# Mutating a nanobody against a cupin type-2 domain-containing protein

The target, a cupin type-2 domain-containing protein: MFVYNREIPLDDLGGGVQRKILAYSENIMSVEVHFEKGAIGSLHSHPHEQLTYVLSGSFEFTIGDETKIVNAGDVLYKQPNVMHGCVCLEKGVLLDTFTPMRKDFIK

The starting nanobody: QLQLVESGGGLVQAGGSMRLSCAASGSIIGVPMGWHRQAPGKQRELVAAIGRTGAVYDDSVKGRFTISRDNTKNTVYLQMNSLKVEDTAVYYCARGNGEYPYGALYWGQGTQVTVSS

Predicted starting complex, target first:
């Protein structure tokens, strides 16, 4: 399966956040999340294991009790049910990989 | 259940200063928070956002406005200095909605700021 990024439209989630659902199966999902400067990733948790690769920009991330600034090239591991949230410091893009897939993202 | 209450708005002369407060009904520890504004006939726009420690500002207010938080009071502040007529707007406090983590926000009812020349 080939998925061509430029053919996928951005889905506007509000609050300066936009999303592209890339490739997925029941067991794994890849998603781009685009943040305008100052946009908020709400503090929340989910049972899905997650990797977040910072493709561009800069973010202050909170994961559990730790808060760090992350930049392009950095990777975050979010264990199942860990509380996490962020603020976008410089306009950027995150690549989120979930296992299993986020069924709530699909109709 | 969650409430955000803005206060501190009013009338101020250009060049003046004002501090806005946003009281939250629950803990804001670790919660990203923001200030947005809406001028008459315009869309609501970002002014400033703050994470646990890091802050970010729209270019139109950078150097003049400071966002801060007091977690013990569950309160976020916006210190506004060197105010301009263009800063006239209703100012809204915002926090992320936990059920919609990618963009949905809870809003306060807003506080009017009017800058006269």

The site consists mostly of target strands and loops. The binder's CDR2 hydrogen-bonds to target E60 and T67, and its framework residue D59 forms a salt bridge with target K37. Binder L46 and A49 cover target G38, while binder P32 rests on target I40. The CDR3 backbone bonds to target S42, and binder Y102 lies among the hydrophobic target residues L13, V17, V33 and F105.

Every structure and binding effect described here is computed, not measured. Numbering is sequential along each chain and follows no antibody scheme. All mutations are in the binder, and each mutant is made from and compared with the parent, the best design so far.

1. I29L changes a CDR1 isoleucine that only grazes target L43. The predicted verdict on binding is steady. Leucine makes the same marginal contact, probably too slight for side-chain shape to matter, and the starting design remains the parent.

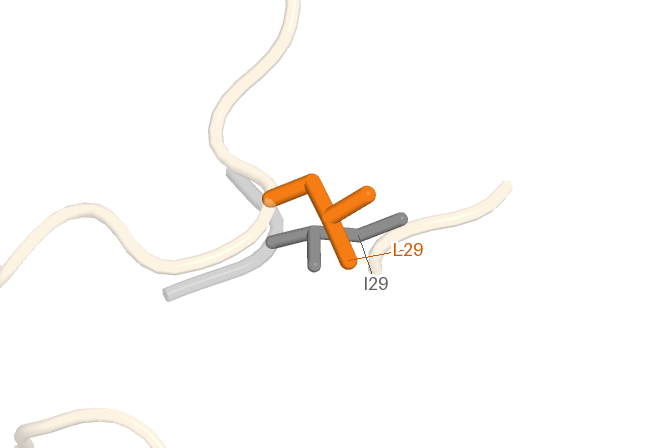
Close-up of I29L with the old side chain in gray and the new in orange; target residues, blue in these close-ups, are too distant to be drawn here. The close-ups each come from a single predicted structure, whose polar contacts are dashed; the description keeps to bonds found in a majority of the models.

2. A49L and G51M enlarge two CDR2 residues: A49 sits against target G38, and G51 just reaches target E60 and V87. This mutant is predicted to be a greatly impaired binder and is dropped. It cannot be placed reliably on the target, so there are no new contacts to read. Crowding at either position is plausible.

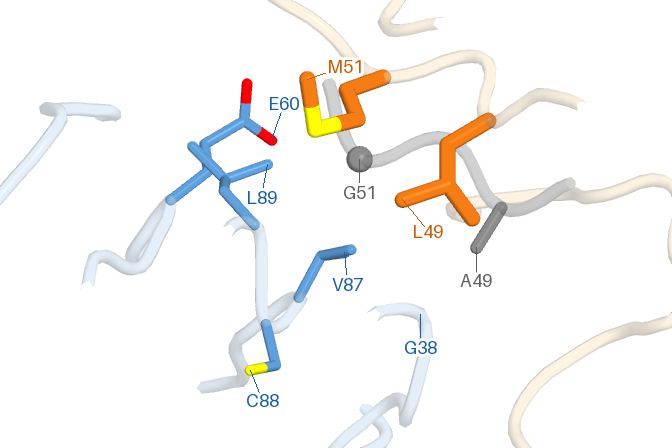
A49L and G51M with target G38, E60, V87, C88 and L89.

3. G54S adds a side chain to a CDR2 glycine whose backbone hydrogen-bonds to target E60. Should it be made, recognition of the target is expected to improve greatly. Serine keeps the backbone bond, adds its own to target E60 and fits against target E60 and L89. A small hydroxyl beside a carboxylate likely explains the gain. S54 joins the parent.

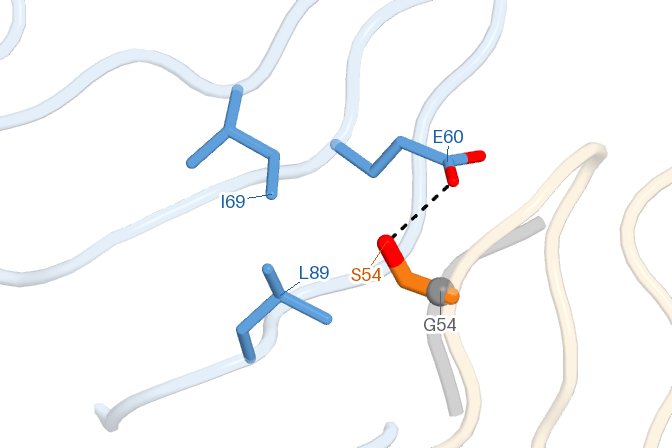
G54S with target E60, I69 and L89.

4. G51L and R52S alter neighbors in CDR2. G51 skims target E60 and V87, while R52 bonds to target E60 through its backbone and leans on target T67. The pair sharply weakens predicted binding and is discarded. No dependable bound arrangement emerges. Bulk at position 51 is again a suspect, although losing the arginine could also matter.

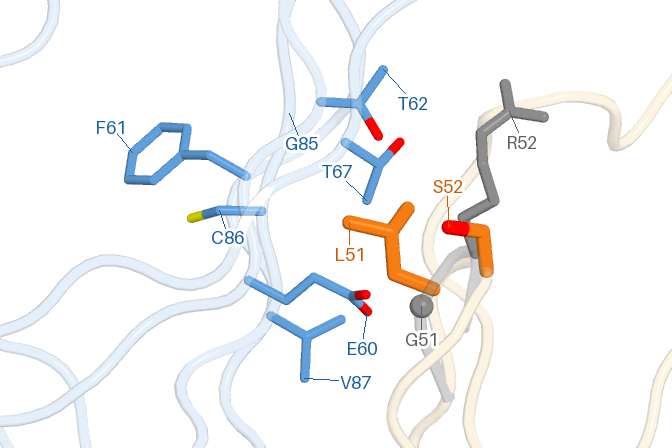
G51L and R52S with target residues including E60, T62, T67 and V87.

5. P32Y replaces a CDR1 proline lying on target I40 and C86, and G98H replaces a CDR3 glycine at the fringe of target S42, L43 and H44. Swapped into the parent, they severely impair modelled binding and are not kept. Yet Y32 touches target I40, G85, C86 and V87 and hydrogen-bonds to target E60, T62 and G85, while H98 stays peripheral. These richer contacts do not explain the loss. Perhaps the loops depend on the backbone shapes that proline and glycine allow.

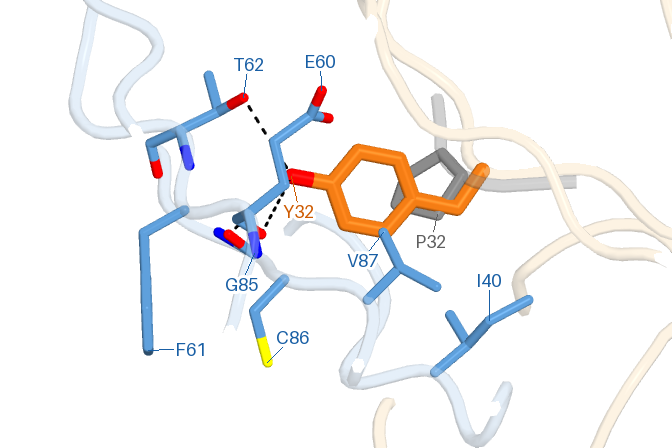
P32Y with target residues including I40, E60, T62, G85, C86 and V87.

6. G98P puts a rigid ring in place of that same glycine, which brushes target S42, L43 and H44. The computed verdict is little change in binding, so the parent stands. Proline is just as peripheral, though the backbone of binder P101 gains a hydrogen bond to target S42. Position 98 apparently does not need glycine's flexibility.

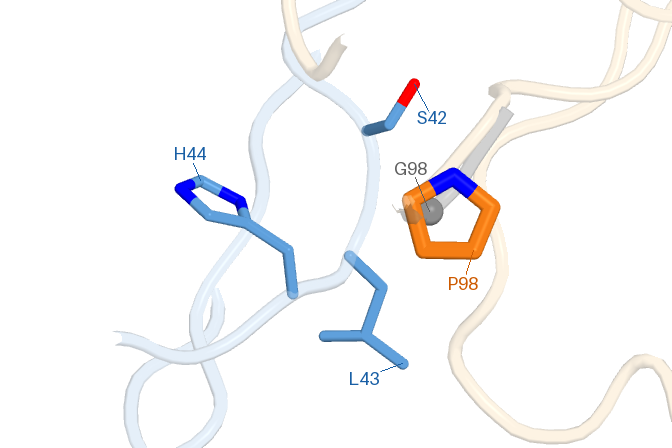
G98P with target S42, L43 and H44.

7. G30N changes a CDR1 glycine in faint contact with target L43, and N97D changes a CDR3 asparagine whose backbone bonds to target S42. The result is predicted to be an improved binder, and both mutations enter the parent. N30 now rests on target T62. D97 loses the bond to target S42, but binder G96 gains a backbone-to-backbone bond with target L43. The benefit could come from the new CDR1 contact, a resettled CDR3 or both.

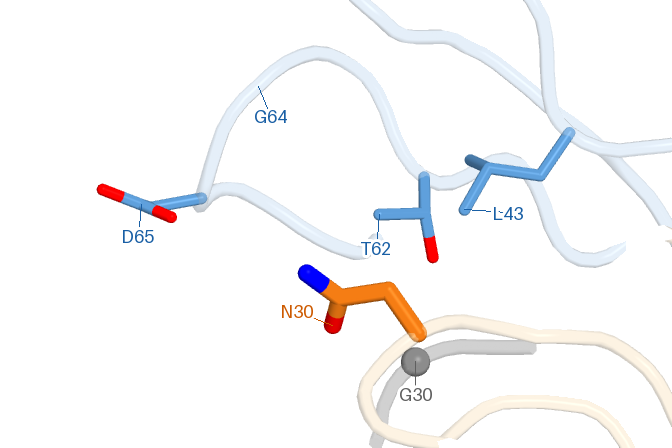
G30N with target L43, T62, G64 and D65.

8. A49V enlarges the alanine over target G38, and G96Q replaces the glycine now bonded to the backbone of target L43. Should both be made, recognition is predicted to deteriorate greatly, so neither is kept. V49 reaches target I40, and Q96 meets target I40 and hydrogen-bonds to target S42. However, the binder shifts: its N30, Y102 and L105 lose touch with target T62, V33 and I40, respectively. Making room for the larger side chains seems to cost contacts elsewhere.

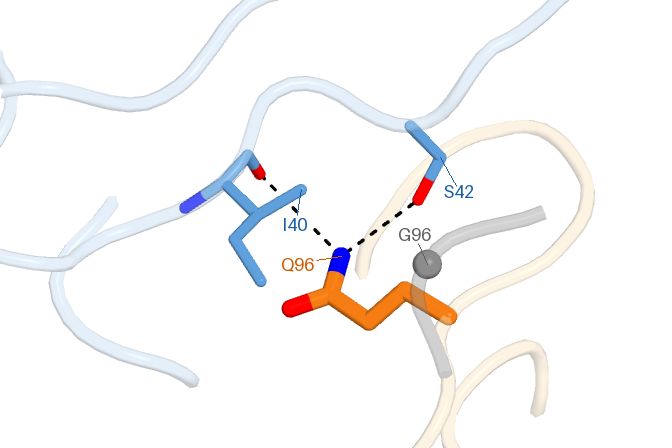
G96Q with target I40 and S42.

9. T53S removes a methyl group from a CDR2 threonine that bonds to target E60 through both backbone and side chain. The mutation leaves predicted binding about as it is, and the parent keeps T53. Serine makes the same bonds, suggesting that the hydroxyl is the useful part.

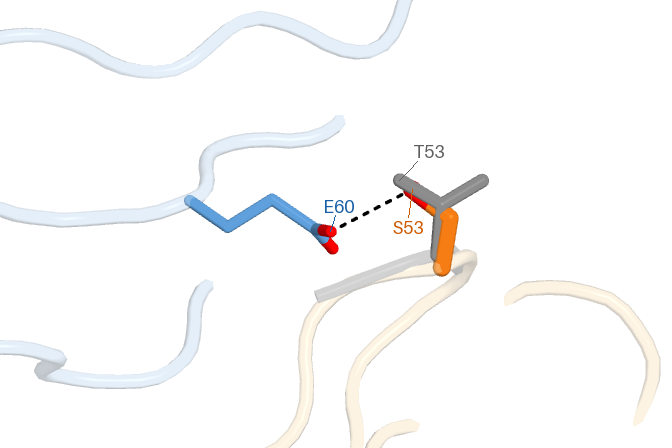
T53S with target E60.

10. V56A trims a CDR2 valine lying against target K37 and L89, and Y100G removes a CDR3 ring from its contact with target R102. Introduced into the parent, they hardly alter computed binding and are not carried forward. A56 retains only target L89, G100 has no lasting contact, and binder Y57 loses its backbone bond to target K37. The lost contacts may be minor, or offset by a new one between binder A49 and target I40.

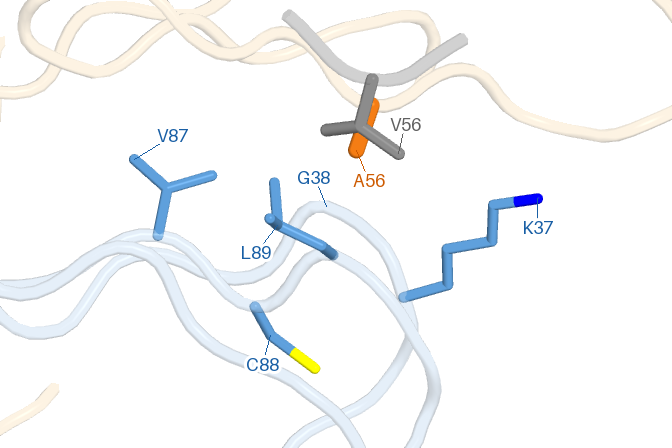
V56A with target K37, G38, V87, C88 and L89.

11. I29L returns, now beside binder N30, with the isoleucine still only grazing target L43. The verdict on predicted binding is steady, and the parent is unchanged. Leucine again makes minimal contact, which fits a position at the edge of the interface.

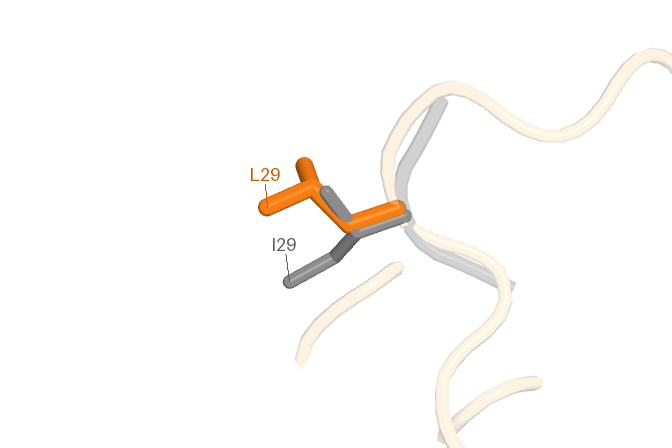
I29L, with no target residue near enough to be drawn.

12. N30Q lengthens the side chain resting on target T62, and G51I replaces the glycine near target E60 and V87. This mutant is modelled as a far poorer binder and is set aside. Q30 keeps its contact and bonds to the backbone of target G64. I51 presses against target E60, C86 and V87, while binder P32 loses its contact with target V87. Methionine, leucine and isoleucine at position 51 all accompany large losses, which suggests limited room, although none is tested alone.

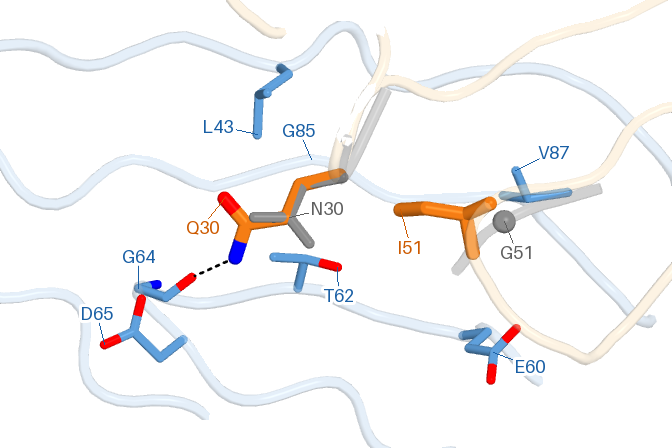
N30Q and G51I with target residues including E60, T62, G64 and V87.

13. R52T shortens the arginine that lies on target T67 and bonds through its backbone to target E60. E99R reverses the charge of a CDR3 residue with no persistent target contact. With both made, recognition is expected to improve, and this mutant becomes the parent. T52 preserves the arginine's contacts and adds a hydrogen bond to target T62, and binder G98 gains a backbone bond to target L43. R99 remains unengaged. The threonine's hydroxyl is the more visible explanation, but an indirect effect of R99 is possible.

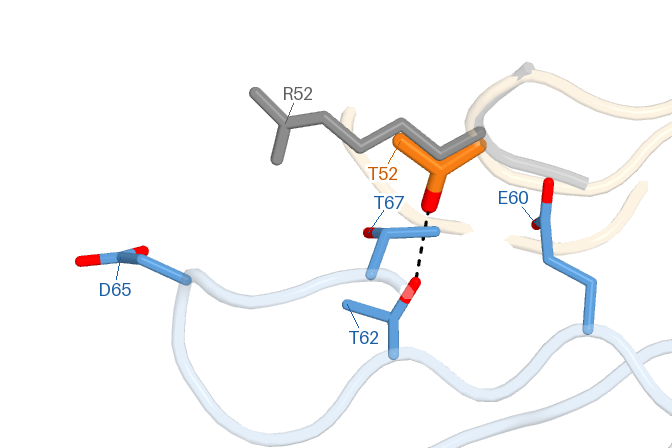
R52T with target E60, T62, D65 and T67.

14. N30G and T52R restore starting residues where N30 touches target T62 and T52 hydrogen-bonds to it. The reversions weaken predicted binding, so the parent stays. G30 only skims target L43, and R52 holds target E60 and T67 without the bond to T62. Since binder D97 and R99 are still present, N30, T52 or both appear to contribute, probably by engaging target T62.

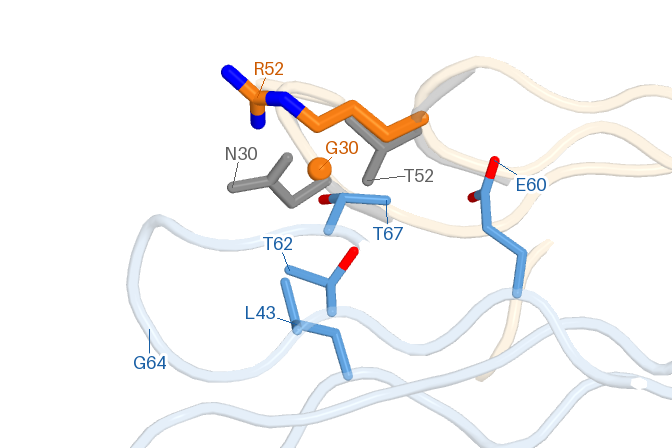
T52R and N30G with target L43, E60, T62, G64 and T67.

15. A49T puts a branched, polar side chain in place of the alanine over target G38. Swapped into the parent, it makes little difference to modelled binding and is not adopted. T49 bonds to the backbone of target G38 and reaches target I40 and V87, gains perhaps offset by the cost of burying a hydroxyl. Because threonine is about the size of valine, this hints that G96Q is the greater problem in mutant 8.

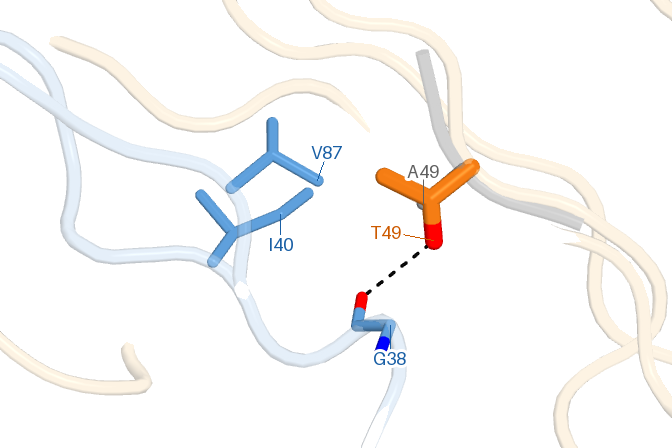
A49T with target G38, I40 and V87.

16. N30D places a charge on the residue touching target T62, and S54V replaces the serine whose hydroxyl bonds to target E60. The predicted verdict is worsened binding, and the pair is dropped. D30 still meets target T62. V54 keeps the backbone bond and contacts target E60 and L89, but its side chain cannot hydrogen-bond. That loss is a likely cause, given mutant 3, though the new negative charge may contribute.

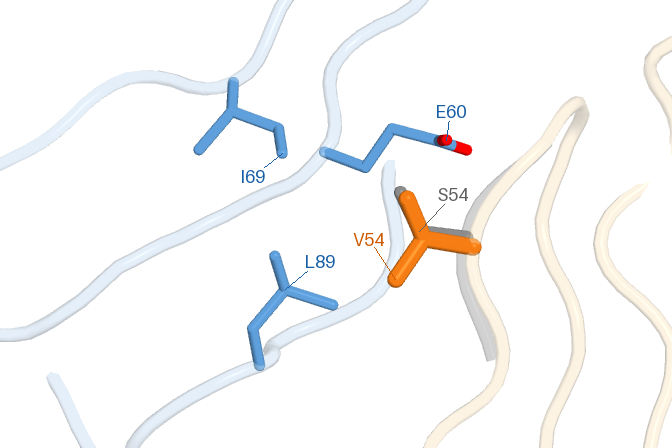
S54V with target E60, I69 and L89.

17. A104K puts a long, charged side chain on a CDR3 residue whose backbone bonds to target S42. It leaves computed binding essentially as it is, and the parent keeps A104. Lysine only brushes target S42, and binder Y102 loses contact with target F105. The contacts do not show why these losses cost so little.

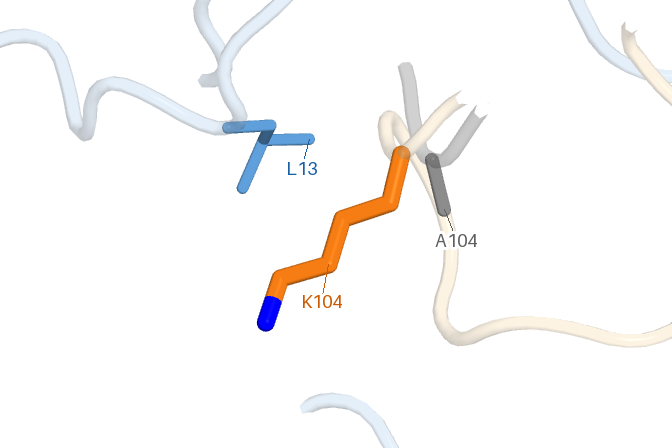
A104K with target L13.

The best design overall is mutant 13, which carries G30N, R52T, G54S, N97D and E99R and is predicted to bind far better than the starting nanobody.

Its sequence: QLQLVESGGGLVQAGGSMRLSCAASGSIINVPMGWHRQAPGKQRELVAAIGTTSAVYDDSVKGRFTISRDNTKNTVYLQMNSLKVEDTAVYYCARGDGRYPYGALYWGQGTQVTVSS

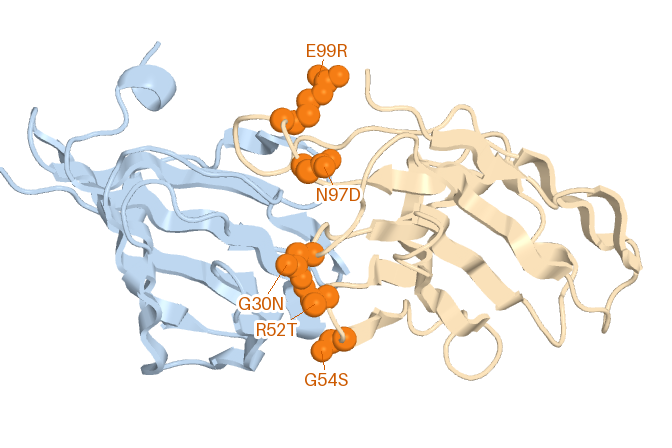
The whole final complex, with the target in pale blue, the binder in pale orange and the side chains that differ from the start as orange spheres.

Against this target, the predictions favor small hydroxyl side chains in CDR2, facing target E60 and T62. Serine at binder position 54 has the clearest support, and either threonine or serine serves at 53. Binder T52 and N30 engage target T62 and are favored too, though neither is tested alone. Around this polar center, binder P32 and L105 cover target I40, binder D59 pairs with target K37, and binder Y102 sets an aromatic ring against target L13, V33 and F105. CDR3 holds target S42 and L43 through its backbone.

The predictions argue against bulky residues at binder position 51 and against giving up the hydroxyl at 54. They also suggest keeping binder P32 and G96 and staying with alanine or threonine at 49, although all these cautions rest on paired mutations. Overall, they favor compact polar additions that preserve the existing fit over large side chains that simply touch more of the target.